The starting design is a 74-residue minibinder of three helices, and the model finds no settled way to seat it on its target, a bacterial bifunctional deaminase-reductase C-terminal domain-containing protein from Bacteroidales.

Target sequence, possibly one domain of the protein: MAKIQLMAFLSLDGCLLERQFLSALQDSRDKYGITRIRKKAVRLLEEPVSFVSLSRWKEEGDGIALVEACPDTLPLVDSLLRFWMVDEMVIYLIPRLQGGIRLFGDALAPSVWKLIGNRHFDTGVCRLDYLHTGY

Starting design: GRVERIIEEIVLLVIQLQDKSKAKGDVELKKFMKLVKGYLRKTRKYGPDNKKVNEYYFRKAQKLKKEIQELLAQ

Here is the predicted structure of the unmutated complex.
Amino acid sequence: MAKIQLMAFLSLDGCLLERQFLSALQDSRDKYGITRIRKKAVRLLEEPVSFVSLSRWKEEGDGIALVEACPDTLPLVDSLLRFWMVDEMVIYLIPRLQGGIRLFGDALAPSVWKLIGNRHFDTGVCRLDYLHTGY
Amino acid sequence: GRVERIIEEIVLLVIQLQDKSKAKGDVELKKFMKLVKGYLRKTRKYGPDNKKVNEYYFRKAQKLKKEIQELLAQ
Repeated sequence: MAKIQLMAFLSLDGCLLERQFLSALQDSRDKYGITRIRKKAVRLLEEPVSFVSLSRWKEEGDGIALVEACPDTLPLVDSLLRFWMVDEMVIYLIPRLQGGIRLFGDALAPSVWKLIGNRHFDTGVCRLDYLHTGY
Repeated sequence: GRVERIIEEIVLLVIQLQDKSKAKGDVELKKFMKLVKGYLRKTRKYGPDNKKVNEYYFRKAQKLKKEIQELLAQ
């Protein structure tokens, strides 16, 4: 069965990191593991996908479909979370209070997550890996 | 397939129900999505080789759609 993984870059206040700060996360040696996550995915979710189509793909396939949270994909991310379709999250917390577009708003359906990994970096960035465990 | 098309309609109606009443929609969303996933799985597993199974789940999905439409009308 295939899995859906959400990767997000958030300010400490839970807002989508602005593009101008995302470039600082680029690294030729991939110290944050971002390129590794992208390369491990067999499918990138960038466009709206119907529930039936995605459900079929998950049942019939293997591997990881990656959705990266950004303003353009936020409606897709919201839909996936509403339907409890996201299996894993990789959250990068950037040491800024930024404001702006919150990834996790008040309208989200409740769900429970288990911390399965974490790393911190000398830049103050923290990576949190979560597995979906419940509703 | 026709079951799949009705499931797409149900998912959209569940979104409308969720938006109308978050607390109530959350409880019923879990119920409806569990049913929807079950109908879809059973239809895919048994339906291609058995028209009666396909018809059974099509009728179940039609009934669920009407139930959700009635809730939205409240």

Every structure and every verdict on binding here is computed, not measured. Each candidate makes one replacement in the binder and is compared with the working design, the best found up to that point.

## Candidate 1: D26V

D26V exchanges an acid in the binder's second helix for a small hydrophobic residue. Without a settled pose, D26 has no identifiable partners. The candidate is about as likely to bind as the start, by the model. Its placement remains uncertain, and the replacement is dropped.

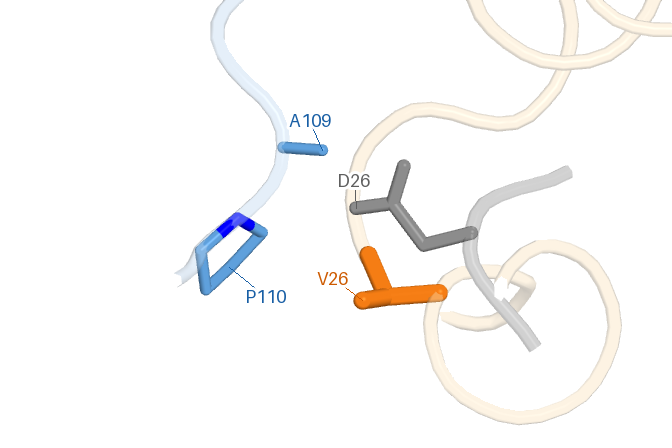
D26V is shown with the old side chain in gray, the new one in orange, and target residues A109 and P110 in blue. Here and below, any dashes link polar atoms that lie close in one sampled model; the text follows the consensus of the predictions, so the two can differ.

## Candidate 2: R44A

R44A removes a long, positive side chain from the second helix, again with no reliable contacts to begin with. The prediction hardly moves. There is still no defined interface to interpret, and arginine stays.

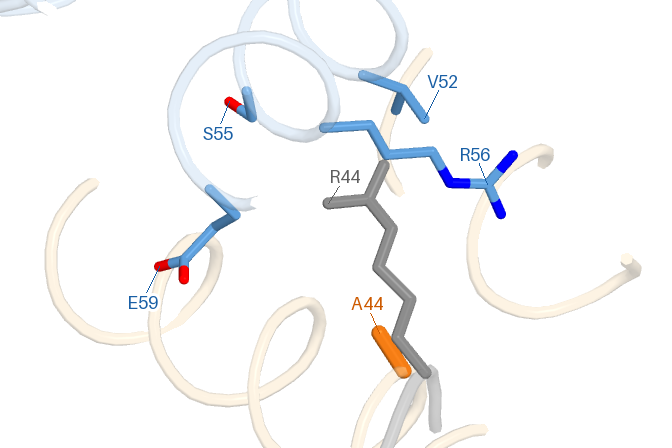
R44A is shown with target residues V52, S55, R56 and E59.

## Candidate 3: R44Q

R44Q replaces the same arginine with a neutral, polar amide. Binding is no more or less likely, by the model. This candidate also lacks a dependable pose, so the start remains the working design.

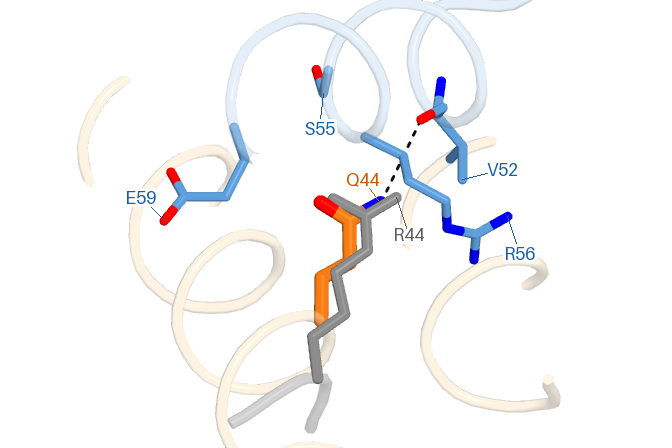
R44Q appears with target residues V52, S55, R56 and E59.

## Candidate 4: E4D

E4D shortens an acid in the first helix that has no assignable contacts. The modelled outlook is essentially unchanged. Keeping the charge on a shorter side chain leaves the pose unresolved, and the replacement is set aside.

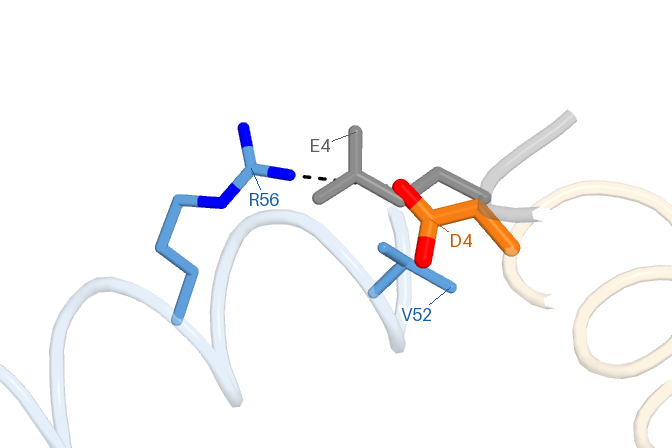
E4D is shown with target residues V52 and R56.

## Candidate 5: E4Y

E4Y puts an aromatic ring in place of that same glutamate. The candidate is far more likely to bind, by the model, and becomes the working design.

The binder now takes a defined position, with Y4 resting against target V52 and R56 and hydrogen bonding to R56. Tyrosine probably suits this spot because it offers both a broad nonpolar face and a polar hydroxyl, a combination that neither acid supplies.

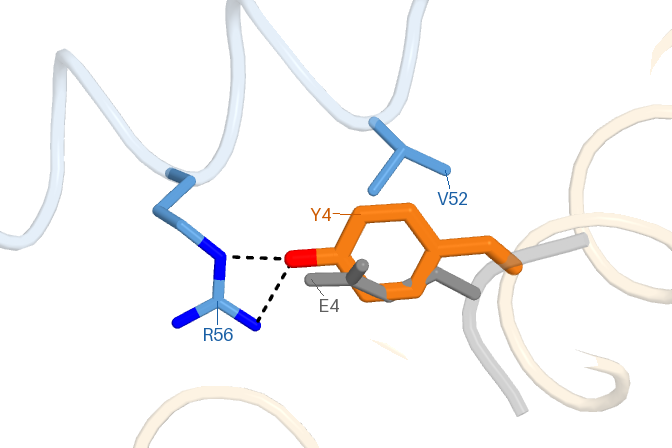
E4Y is shown with target residues V52 and R56.

## Candidate 6: R44Q

R44Q is now made in the design carrying Y4. Here R44 forms a salt bridge with target E59, hydrogen bonds to its backbone and lies against target E60. The modelled interface deteriorates sharply, and arginine is retained.

With glutamine the pose becomes uncertain again, plausibly because the shorter, neutral side chain cannot hold this acidic patch. The same replacement probably made no difference earlier because there was no settled interface to lose.

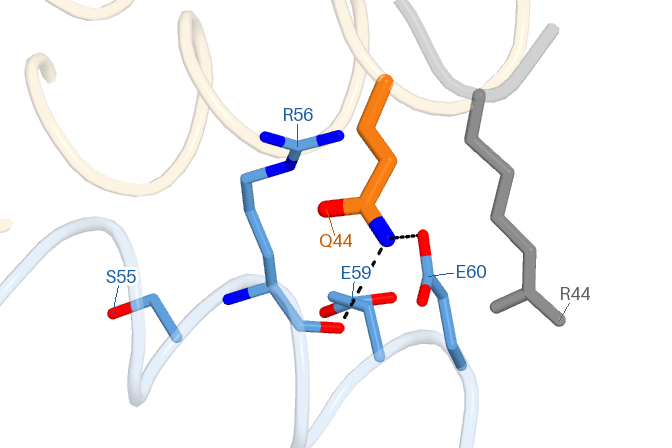
R44Q appears with target residues S55, R56, E59 and E60.

## Candidate 7: T43E

T43E introduces an acid in the second helix, where threonine makes no consistent contact with the target. The modelled interface improves greatly, and E43 joins Y4 in the working design.

E43 forms a salt bridge with target R56, which appears to outweigh the nearby like charge of target E60. Other contacts shift too. Binder Q18 and K22 gain hydrogen bonds to the backbones of target R82 and D106, respectively. Binder R41 settles against target E59, while binder R44 loses its salt bridge and hydrogen bond there. The benefit may therefore reflect a wider adjustment as well as the new charge pair.

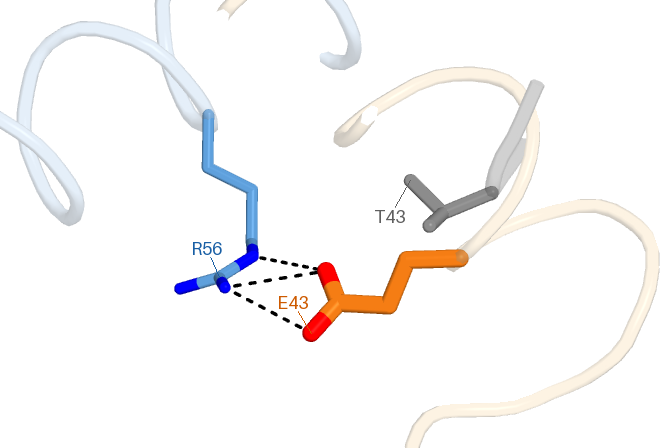
T43E is shown with target residue R56.

## Candidate 8: I68V

I68V trims one carbon from a third-helix residue that has no lasting contact with the target. By the model, the candidate is far less likely to bind, and it is discarded.

Valine has no steady partner either, yet binder K22, K30 and R41 lose contacts with target D106, Y135 and E59, respectively, while binder R44 regains its hydrogen bond to the E59 backbone. Direct contacts do not explain the result; altered packing among the binder's own helices is one possibility.

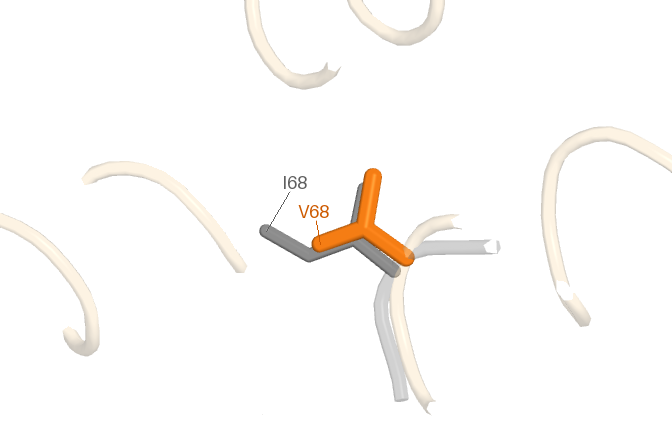
I68V is shown with no target residue near enough to be drawn.

## Candidate 9: K22T

K22T shortens a second-helix lysine that hydrogen bonds to the backbones of target D106 and L108 and touches target P110. The modelled interface holds about level, and the working design keeps lysine. Threonine preserves only the P110 contact, suggesting that those hydrogen bonds add little, perhaps because water can satisfy the same groups.

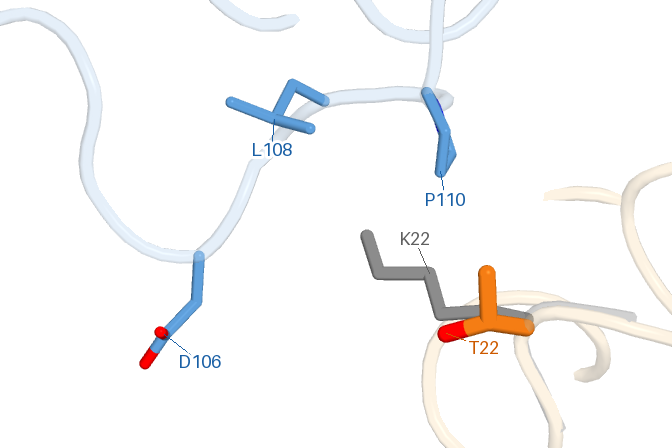
K22T appears with target residues D106, L108 and P110.

## Candidate 10: L29W

L29W enlarges a second-helix leucine nestled against target F83 and W84. Binding becomes much less likely, by the model, so leucine stays. The candidate has no reliable pose. Tryptophan might seem a natural partner for two aromatic residues, but its rigid double ring probably needs more room than this site allows.

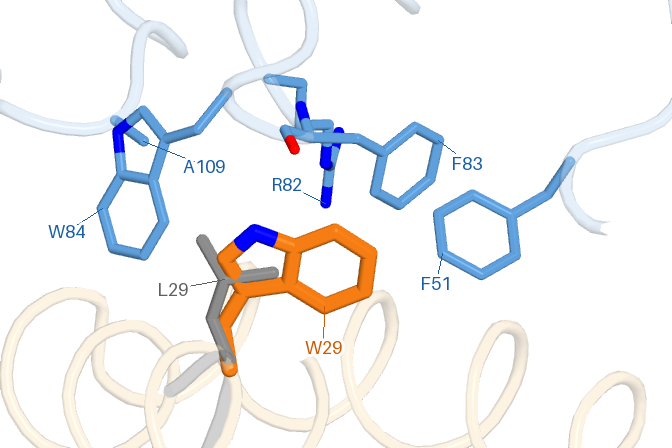
L29W is shown with target residues F51, R82, F83, W84 and A109.

## Candidate 11: E43A

E43A removes the binder carboxylate that pairs with target R56 and sits near target E60. A steep deterioration of the modelled interface follows, and glutamate is kept.

The binder no longer holds a definite position, despite any relief from repulsion by E60. Since both alanine and threonine fare far worse than glutamate, the salt bridge is likely what matters here.

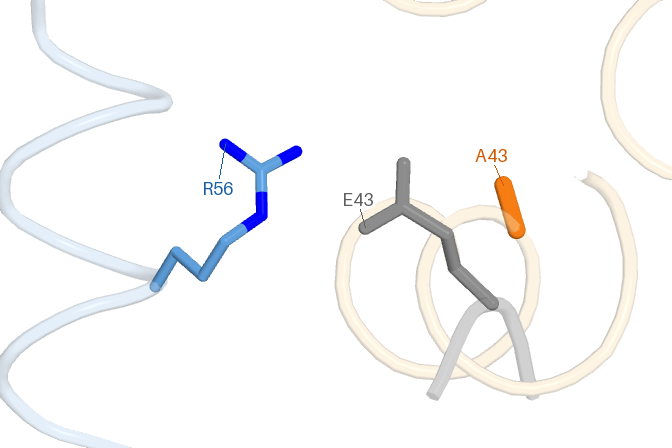
E43A, laid onto the earlier design's pose, is shown with target residue R56.

## Candidate 12: R44E

R44E reverses the charge of a side chain that now leans on target E60. The candidate is much less likely to bind, by the model, and is rejected.

E44 still touches E60, bringing two negative charges together. Binder L40 gains contact with target E59, but binder R41 loses its packing there, and binder K22 loses its hydrogen bond to target D106. Repulsion at the acidic patch is the likeliest cause.

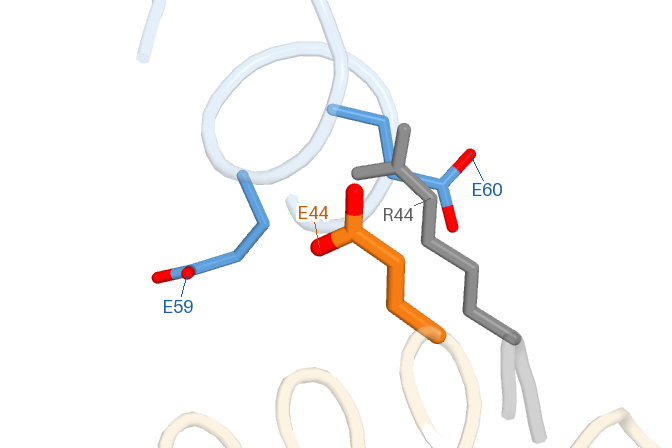
R44E appears with target residues E59 and E60.

## Candidate 13: R41A

R41A cuts back a second-helix arginine that lies against target E59 and forms a salt bridge with it. The modelled interface deteriorates, and R41 remains.

Alanine makes no steady contact, and binder K30 parts from target Y135. New contacts from binder E8, I15 and D26 to target S50, R82 and P110, respectively, apparently cannot make up for the missing charge pair.

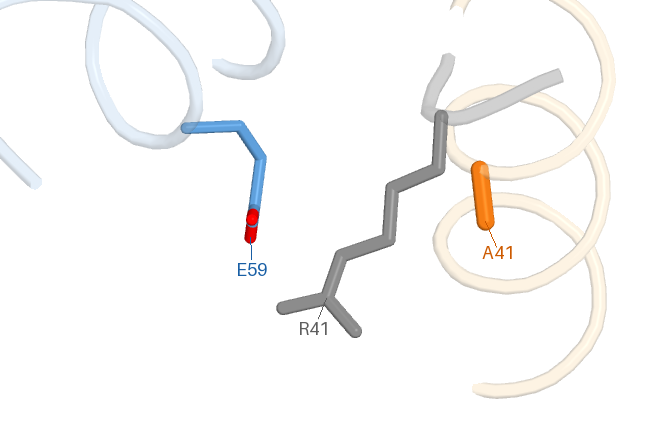
R41A is shown with target residue E59.

## Candidate 14: E8F

E8F places a hydrophobic ring in the first helix, where glutamate touches target F51 and V52 and hydrogen bonds to the backbone of both. The model rates binding far less likely, and the replacement is dropped.

Phenylalanine finds no lasting partner. Although both target side chains are nonpolar, this position seems to need an acceptor for their backbone amides, a role the ring cannot fill.

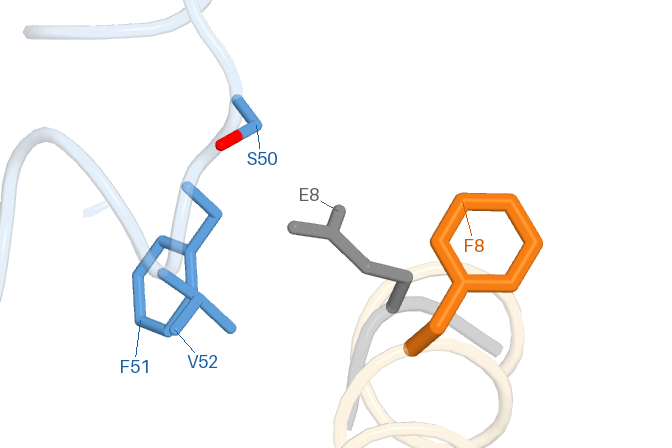
E8F appears with target residues S50, F51 and V52.

## Candidate 15: I7M

I7M substitutes a flexible, unbranched side chain for a first-helix isoleucine packed against target F51 and V52. The modelled interface deteriorates severely, so isoleucine is retained.

Methionine keeps V52 but loses F51. Binder Q18 also loses its packing and backbone hydrogen bond with target R82, and binder R41 its packing with target E59. Isoleucine's branched shape probably provides a fit that hydrophobicity alone cannot.

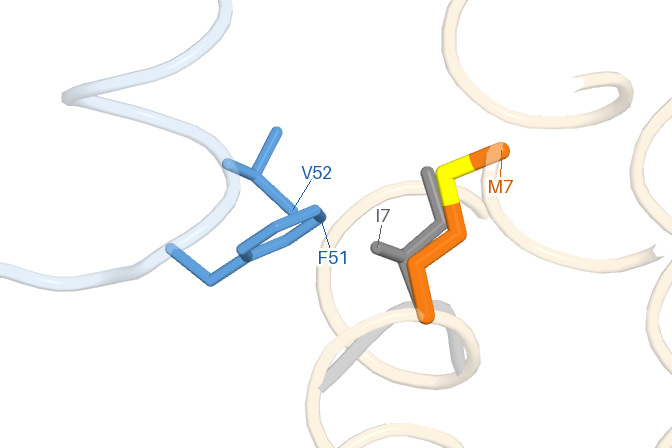
I7M is shown with target residues F51 and V52.

## Candidate 16: D26L

D26L replaces an aspartate that only grazes target W84, A109 and P110. The candidate is more likely to bind, by the model, and L26 enters the working design.

Leucine packs against W84, probably extending the nonpolar contact made by binder L29 while removing a charge from a hydrophobic neighborhood. Valine did not help here earlier, but it is shorter and was tried before the binder had a settled pose, so the two results are not directly comparable.

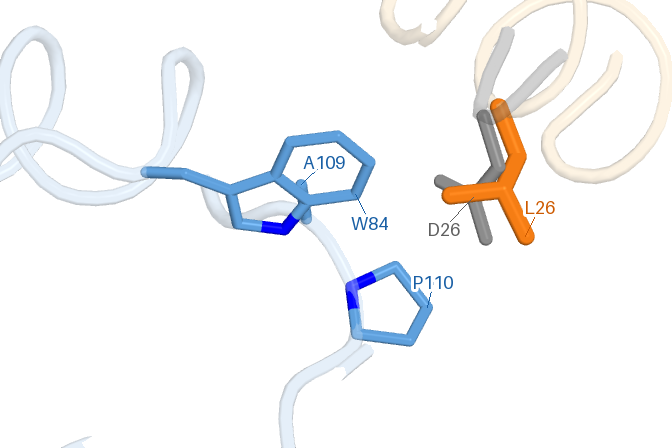
D26L appears with target residues W84, A109 and P110.

## Candidate 17: R44K

R44K exchanges one positive side chain for another. In the current working design, R44 touches target E60 and hydrogen bonds to the backbone of target E59. The predicted likelihood of binding is about the same, and arginine stays.

Lysine keeps the E60 contact without the hydrogen bond. Set beside the losses with glutamine and glutamate in seated designs, this suggests that positive charge matters more than arginine's particular geometry.

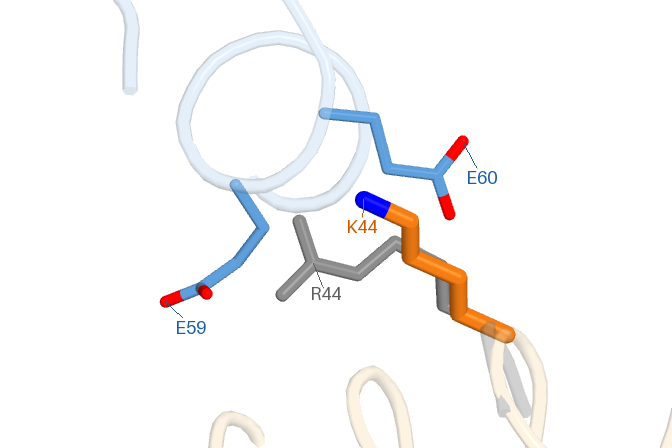
R44K is shown with target residues E59 and E60.

## Candidate 18: V14L

V14L lengthens a first-helix side chain resting on target F83. The modelled interface neither improves nor deteriorates appreciably, and valine is kept. Leucine also meets F83, and binder E8 picks up a contact with target S50. The site appears to accommodate the extra carbon without rewarding it.

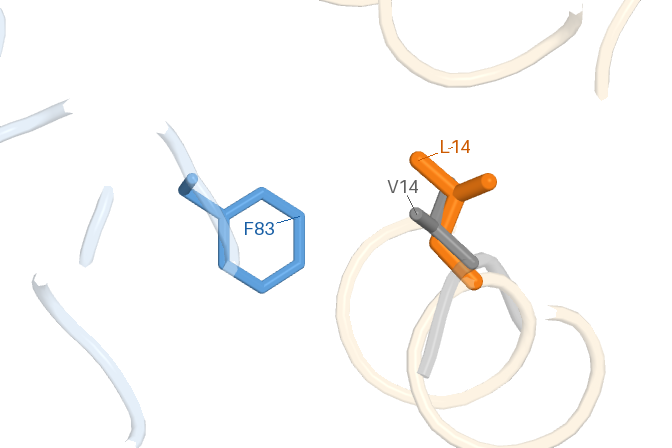
V14L appears with target residue F83.

## The final design

The best design overall is candidate 16, which carries E4Y, T43E and D26L. Its interface is confidently predicted, and it is far more likely to bind than the start, by the model.

Final sequence: GRVYRIIEEIVLLVIQLQDKSKAKGLVELKKFMKLVKGYLRKERKYGPDNKKVNEYYFRKAQKLKKEIQELLAQ

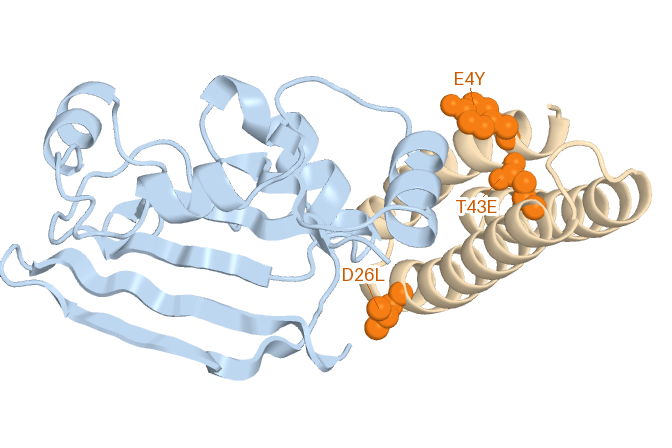
The whole final complex is shown with the target in pale blue, the binder in pale orange, and the side chains changed by E4Y, D26L and T43E as orange spheres.

## What this target wants

The predictions favor two helices presenting a fitted hydrophobic face to target F51, V52, F83 and W84. The binder's first helix supplies Y4, I7, V11, V14 and I15, and its second supplies L26, L29, F32, M33 and V36, though several of these are never varied. Among the side chains tried, tyrosine is preferred at binder position 4, isoleucine at 7 and leucine at 26 and 29, while 14 accepts valine or leucine.

Around that face, they favor matched polar groups: glutamate at binder position 8 for the backbone of target F51 and V52, glutamate at 43 for target R56, arginine at 41 for target E59, and arginine or lysine at 44 beside target E60. Binder Q18 and D19 also engage target R82, although their contributions are untested.

The predictions argue against a bulky ring at binder position 29, methionine at 7, a nonpolar ring at 8, and removing the charge at 41, 43 or 44 or reversing it at 44. They also favor keeping binder I68, which has no steady contact with the target but may support the helices that do.